Substitutions in an antibody Fv against a DUF4259 domain-containing protein

The target is the DUF4259 domain-containing protein of Cellulomonas xiejunii.

Target sequence: MGTWGVRPFANDSADELLDSLREAAPDVRVVALEGLLSSAISEGQDADPSEVIAAGTIVAASLPGSPSGRESGSFVDGWLTAETAVMLSRLAVQAIDTCLPDGGWYWDSWTSESDRVQARESVAALRASLAAG

Starting Fv, numbered sequentially along each chain: VH: DVQLQESGPSLVKPSQTLSLTCSVTGDLLYFLYWSWIRKFPGNRLEYMGYVKPRGRTFYNPSLKSRISITRDTSKNQYYLDLNSVTTEDTATYYCANDYLRYWGQGTLVTVSA VL: DIVLTQSPATLSVTPGNSVSLSCRASQSVGFQLHWYQQKSHESPRLLIKAADFRASGIPSRFSGSGSGTDFTLSINSVETEDFGMYFCQQSYSRLKTFGGGTKLEIK

A model of the two together, with the target as the first chain:
């Protein structure tokens, strides 16, 4: 299942990412998110979409004034400065575009049309939030 | 803080295998990329490849038949094996972590008969 | 392979003056271009990441710009500790590649 923010951490890859980041020091979290998003850009459609979406969601939740940070409020408190969140937002938009292109395999992997539409809307909203940052 | 240290031989004979260890200490990252880079005489840098925590690797195509990068997460170490070396493999070898942010000090390896 | 061409190969400057170093990619790398400084007998040090973001602890006299194929590292009011080699590196592809470097030396 594709989205971190819509579904409680049922995706094993996304859950493992969150657990690892919670236990890391704040500057280590930034380096890890940067590395994940940058590597996803270079891997393209071979990257794990669940990890890209999870990382993007964490970044979006850390943007100034973000209401989506409320769901994981204590989790993301103090994780990112505004300056770092801007940098990571640009990377996240690039990673989403590279890893989740229209017509790519991720969208074809959904068996339910209603789930696919919901996933597209969720990722589009995520991308828009990141691009506004 | 994260610190990386390369260790291994400084001299290797042609046709042998060059084996290096990178030890990672300090505030341990959730190691997304464990990379090897080398610098040839004349300041040319070459990316050799990486291993990710779950074992996925990428190797520079120019080295693919000769290179292996492996890891032991219980020891916070990762390894470079470069087979069938020649004098052209003489370089300073660096390990680097987390998208080339953290670099070791480098170790000069000379390949000579 | 994505080839990065740095120019000039050597740049002589009097401390206090400003310089710009060029990196041109053989194909677009988006914003995935990074700058490193390497002094004699030291490992590379990350200066600028993702075209224009200074790494932690890097003085504000360093700045980066560009996207796609043309990138610039600027050093305003060069200080004596800034002399050394400068490399660009792209991370757009899995095979990371480096430029040939620019040596910044005292005039």
């Amino acid at each position: 299942m594709g989205t971190w923010g819509v579904r409680p951490f049922a995706n094993d890859s996304a859950d493992e990412l969150l657990d690892s980041l919670r236990e890391a020091a704040p500057d280590v979290r930034v380096v890890a998110l940067e590395g994940l998003l940058s590597s996803a850009i270079s891997e393209g459609q071979d990257a794990d979409p669940s990890e890209v979406i999870a990382a993007g969601t964490i970044v979006a939740a850390s943007l100034p004034g973000s209401p989506s940070g409320r769901e994981s409020g204590s989790f993301v408190d103090g994780w990112l400065t505004a300056e770092t969140a801007v940098m990571l937002s640009r990377l996240a938009v690039q990673a989403i575009d590279t890893c989740l292109p229209d017509g790519g395999w991720y969208w074809d992997s959904w068996t339910s049309e209603s789930d696919r539409v919901q996933a597209r809307e969720s990722v589009a909203a995520l991308r828009a939030s990141l691009a506004a940052g | 803080d994260v610190q990386l240290q390369e260790s291994g031989p400084s001299l290797v004979k042609p046709s042998q295998t060059l084996s290096l260890t990178c030890s990672v200490t300090g505030d341990l990252l959730y190691f997304l990329y464990w990379s090897w880079i080398r610098k040839f005489p004349g300041n040319r840098l070459e990316y050799m490849g990486y291993v990710k925590p779950r074992g996925r690797t990428f190797y520079n195509p120019s080295l693919k038949s000769r290179i292996s990068i492996t890891r032991d997460t219980s020891k916070n170490q990762y390894y470079l094996d470069l087979n069938s070396v020649t004098t052209e493999d003489t370089a300073t070898y660096y390990c680097a972590n987390d998208y080339l942010r953290y670099w070791g000090q480098g170790t000069l390896v000379t390949v000579s008969a | 392979d994505i080839v990065l061409t740095q120019s000039p190969a050597t740049l002589s400057v009097t401390p206090g003056n400003s310089v710009s170093l060029s990196c041109r990619a053989s194909q677009s790398v988006g914003f995935q271009l990074h700058w490193y400084q390497q002094k004699s007998h030291e490992s590379p040090r990350l200066l600028i990441k993702a075209a224009d973001f200074r790494a932690s602890g890097i003085p504000s006299r360093f700045s980066g710009s560009g996207s796609g194929t043309d990138f610039t590292l600027s050093i305003n009011s060069v200080e004596t500790e800034d002399f050394g080699m400068y490399f660009c590196q792209q991370s757009y592809s899995r095979l990371k590649t480096f430029g040939g470097g620019t040596k910044l030396e005292i005039k």

All structures and binding outcomes here are computed predictions, not measurements.

1. Would I regret ordering VH Y99H + VL F31E + VL F53Q? Probably; predicted binding is far worse, and the starting design remains the incumbent. Originally, VH Y99 lies against target G35 and S38, VL F31 against R90, and VL F53 against M87 and R90. The variant has no reliable pose. Replacing three aromatic side chains with more polar ones may cost too much packing, but their effects cannot be separated.

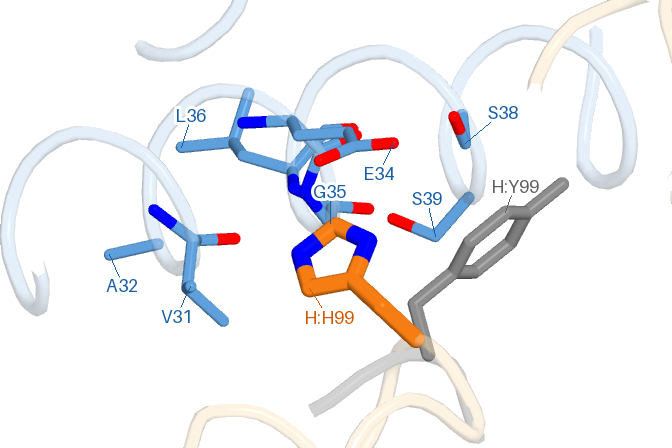
VH Y99H overlaid on the earlier pose near target G35 and S38, with the old side chain gray, the new one orange and target residues blue. Here and below, any dashes link polar atoms that lie close in one sampled model; some don't hold up in repeat predictions, and the text doesn't count them.

2. Is complex formation favoured or disfavoured by VL D52G? Strongly disfavoured, in the prediction, so the incumbent stays. The CDR-L2 aspartate forms a salt bridge with target R90, and with glycine the model cannot place the Fv confidently. Losing the charge pair may matter in this design, or glycine may make the loop too flexible.

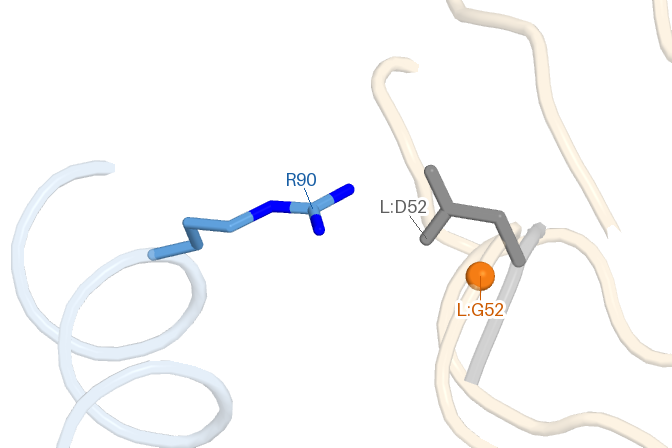
VL D52G beside target R90.

3. What is the likely effect of VH L29I + VH Y30T + VL F53Y? Likely a large loss in binding, and the variant is dropped. In CDR-H1, VH L29 has no consistent target contact, while VH Y30 rests on S20. VL F53 touches target M87 and R90. Removing one ring or adding a hydroxyl to another could disturb packing, but no dependable pose emerges to show which.

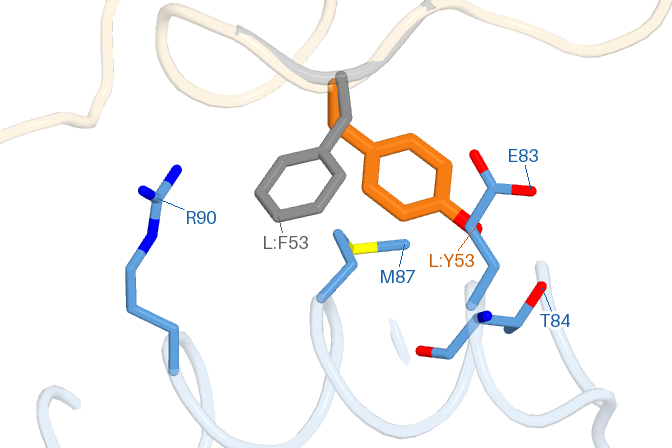
VL F53Y overlaid on the earlier pose near target M87 and R90.

4. Assume VH Y99T is introduced. Is binding predicted to drop? No, it is predicted to rise, and this variant becomes the incumbent. The CDR-H3 tyrosine contacts target G35 and S38, whereas threonine sits against V31 and E34. VL A50 gains target M87 and VL F53 gains E83, while VH Y33 loses its packing on S39 and VL F53 its packing on R90. The smaller side chain seems to let the Fv settle differently against the helices.

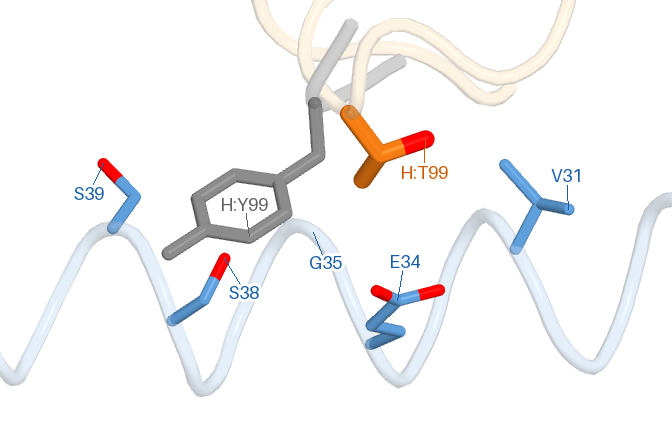
VH Y99T with target V31, E34, G35 and S38.

5. Is VL F31V + VL D52Y + VL S91H an order I would regret? Probably; modelled binding falls far below the incumbent's, and nothing is kept. VL F31 and VL D52 both engage target R90, by packing and by charge, while VL S91 in CDR-L3 only grazes S42. The variant yields no trustworthy pose. Altering both partners of R90 is a plausible cause, though the larger histidine could also crowd the interface.

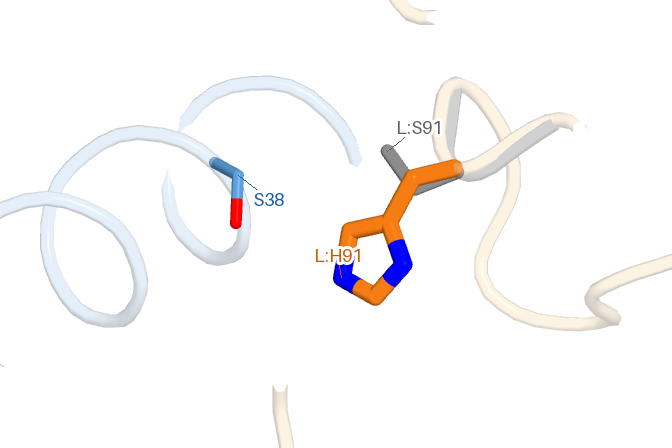
VL S91H overlaid on the earlier pose near target S38.

6. Does VH Y30H + VH Y102F + VL D52R favour or disfavour the complex? It is predicted to disfavour it heavily, and the incumbent stands. VH Y30 by now lies against target L21, A24 and V28, VH Y102 covers V31, and VL D52 pairs with R90. Putting arginine opposite arginine invites repulsion, but with three changes and an uncertain pose, that remains an inference.

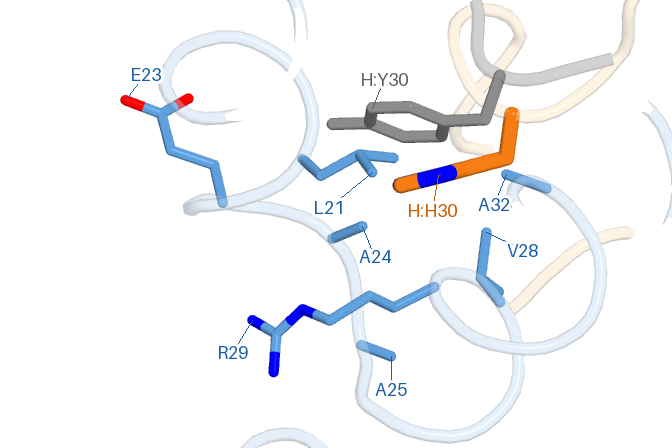
VH Y30H overlaid on the earlier pose near target L21, A24 and V28.

7. What is VH D98Y + VL Q32M + VL S93T likely to do? It brings a predicted gain in binding, and all three substitutions join VH Y99T in the new incumbent. VH D98 hardly reaches target G35, but tyrosine packs against G35 and S39 and hydrogen-bonds to S42. In CDR-L1, VL M32 keeps the glutamine's contacts with target I41 and L91 and adds S38, and methionine plausibly suits this largely nonpolar patch. VL T93, like the serine, just brushes target S42, while VL F31 gains L91. Fuller packing may explain the gain, though no substitution is tested alone.

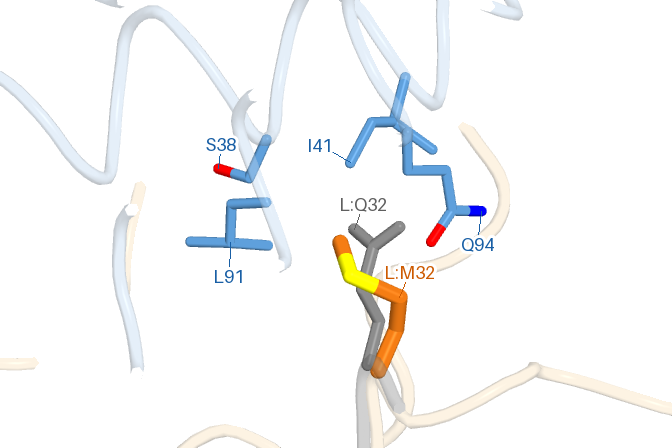
VL Q32M with target S38, I41, L91 and Q94.

8. Suppose VH F31Y + VH Y33E + VL G30S is introduced. Is binding predicted to drop? No, it is predicted to stay about level, so the incumbent is retained. VH Y31 keeps the phenylalanine's contact with target S20 but loses L17. VH Y33 only skims target L36 and S39, and glutamate skims S39 alone. VL S30 hydrogen-bonds to target Q94, where glycine has no steady contact, and VH K52 gains a hydrogen bond to S39. The new polar contacts may offset the lost packing.

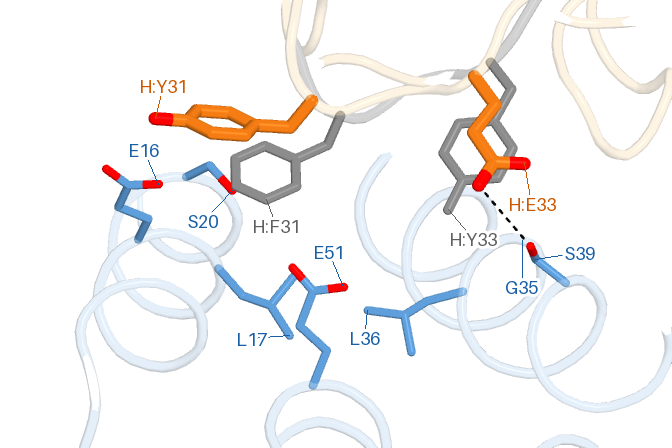
VH F31Y + VH Y33E with target L17, S20, L36 and S39.

9. Would I regret ordering VL F53K? Probably; predicted binding gets worse, and the phenylalanine stays. Its ring lies across target E83, T84 and M87. Lysine gives up that packing and brings a positive charge close to R90, both plausible reasons for the loss. A salt bridge gained between VH R54 and target E16 does not appear to compensate.

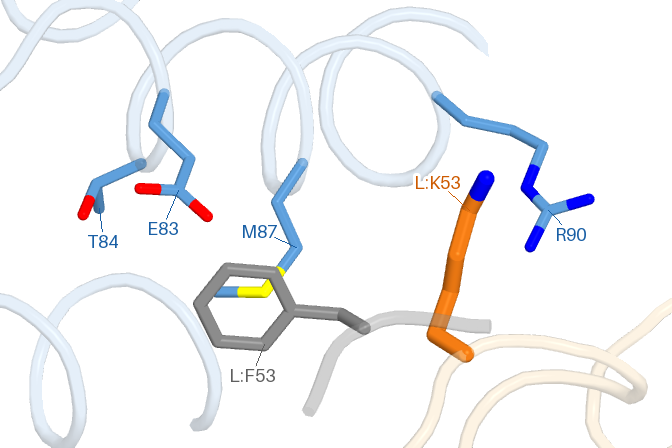
VL F53K with target E83, T84, M87 and R90.

10. Is complex formation favoured or disfavoured by VH D27M + VL K49H + VL Y92T? Neither; the prediction is about the same, and the incumbent remains. Methionine at VH 27 extends the contact with target V28 to V31. At framework position VL 49, histidine trades the lysine's salt bridge to target E34 for a hydrogen bond and also reaches M87. VL T92 only grazes target I41, which tyrosine packs against. The pose shifts: VH T99 hydrogen-bonds to target E34, VH F31 leaves L17, and VL F53 exchanges E83 and T84 for R90. Gains and losses seem to cancel.

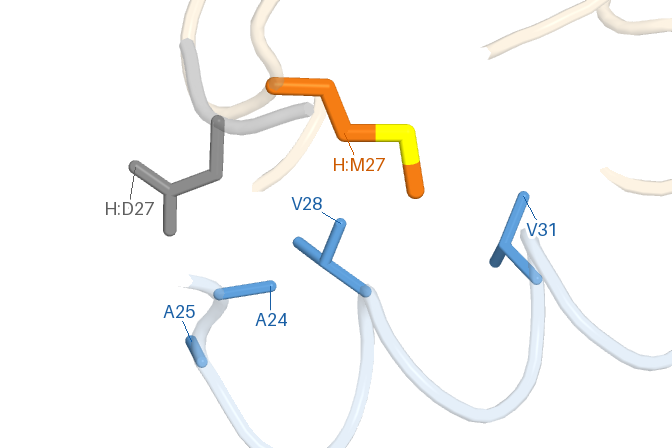
VH D27M with target V28 and V31.

11. What is the likely effect of VL F53M? Likely no real change in binding, so it is not adopted. Methionine covers the same target residues as the ring: E83, T84 and M87. VH R101 gains a salt bridge to target D27, while VL K49 loses its packing on E34, and R90 loses both its salt bridge to VL D52 and its backbone hydrogen bond with VL A50. A nonpolar side chain apparently serves here without being aromatic.

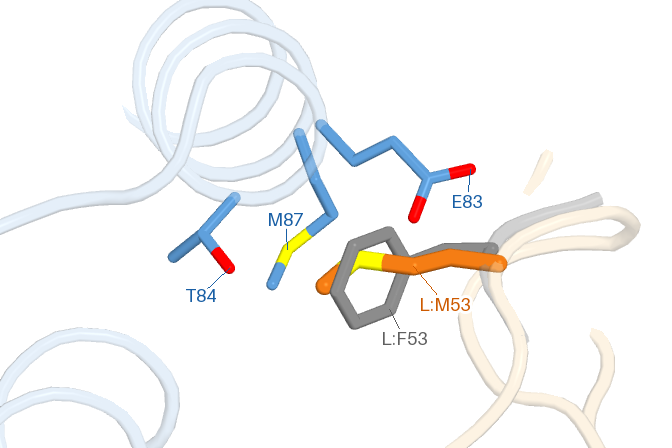
VL F53M with target E83, T84 and M87.

12. Assume VH R56Y + VL S56R + VL R94S is introduced. Is binding predicted to drop? Yes, it is predicted to drop, and the incumbent holds. VH R56 forms a salt bridge with target E43, which tyrosine scarcely touches. VL R94 lies against target S42 and E43 and pairs with D46, whereas serine only brushes S42. VL R56 newly reaches target D27. VH Y98 loses its hydrogen bond to target S42, and VL Y92 trades packing on I41 for a backbone hydrogen bond with S42. Removing two arginines from this acidic patch is the likeliest cause, though neither is isolated.

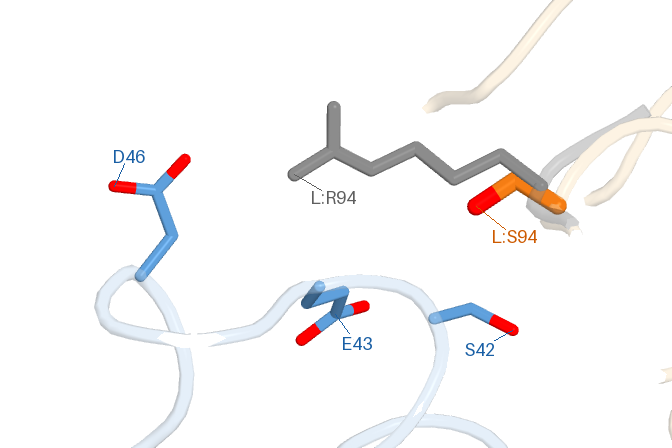
VL R94S with target S42, E43 and D46.

13. Is VL F53L something I would regret ordering? Not really; predicted binding is essentially unchanged, and the incumbent is kept. Leucine holds target E83 and M87 but loses T84. The neighbouring contacts change as they do with methionine, including the loss of the bonds to target R90. This supports the inference that nonpolar packing matters more here than exact shape.

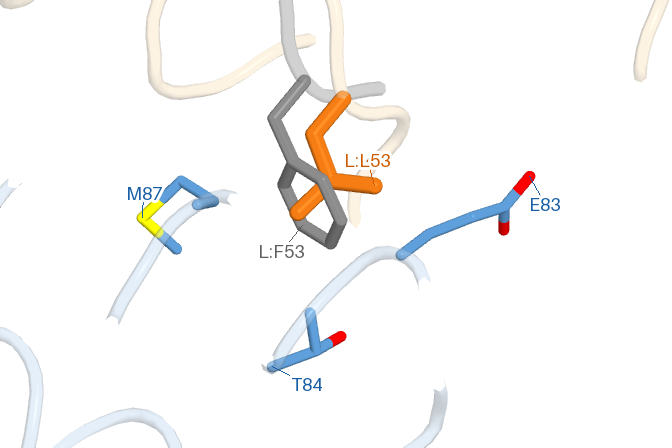
VL F53L with target E83, T84 and M87.

14. Does VL D52S favour or disfavour the complex? Neither, by prediction, and the aspartate stays. Serine loses the salt bridge to target R90 and barely reaches E83. VL A50 loses its backbone hydrogen bond with R90, and VL F53 exchanges target T84 for V86. The salt bridge therefore looks dispensable in this incumbent. The earlier loss with glycine may reflect loop flexibility or the weaker starting interface.

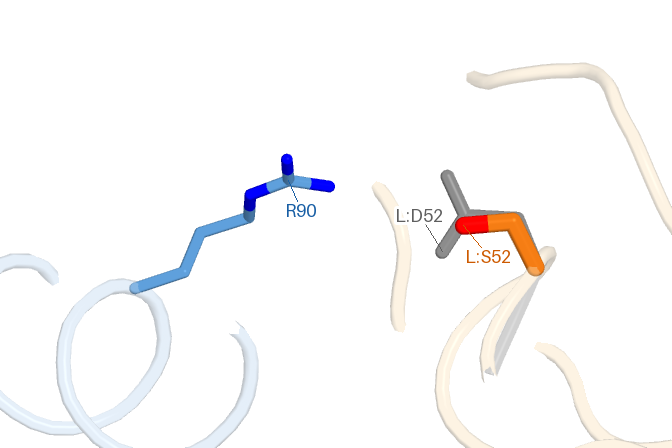
VL D52S beside target R90.

The best design overall is variant 7, carrying VH D98Y + VH Y99T + VL Q32M + VL S93T. It has a confidently modelled interface and far better predicted binding than the start.

Final sequence: VH: DVQLQESGPSLVKPSQTLSLTCSVTGDLLYFLYWSWIRKFPGNRLEYMGYVKPRGRTFYNPSLKSRISITRDTSKNQYYLDLNSVTTEDTATYYCANYTLRYWGQGTLVTVSA VL: DIVLTQSPATLSVTPGNSVSLSCRASQSVGFMLHWYQQKSHESPRLLIKAADFRASGIPSRFSGSGSGTDFTLSINSVETEDFGMYFCQQSYTRLKTFGGGTKLEIK

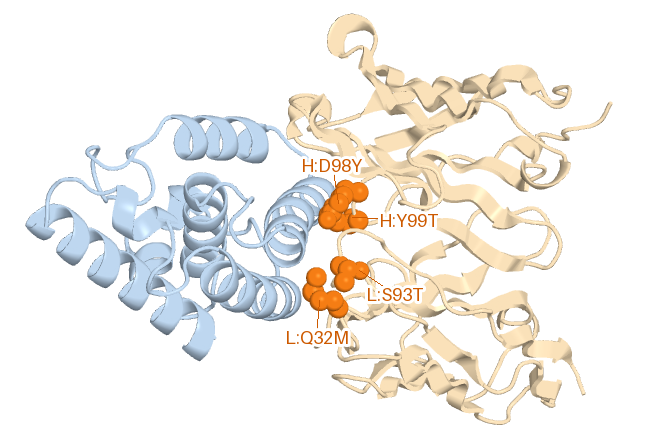
The final complex, with the target pale blue, the binder pale orange and side chains that differ from the start as orange spheres.

The predictions favour a compact threonine at VH 99, beside target E34. They also favour, as part of one combined change, tyrosine at VH 98 against target G35, S39 and S42, and methionine at VL 32 against I41 and L91. The acidic target residues E43 and D46 appear to want positive partners, supplied by VH K52, VH R56 and VL R94. VL 53 does best with a nonpolar side chain over target M87, whether phenylalanine, methionine or leucine, and VL 52 accepts aspartate or serine in the final design. The predictions argue against positive charge near target R90, glycine at VL 52 (tested only in the starting design), and removing VH R56 and VL R94 together.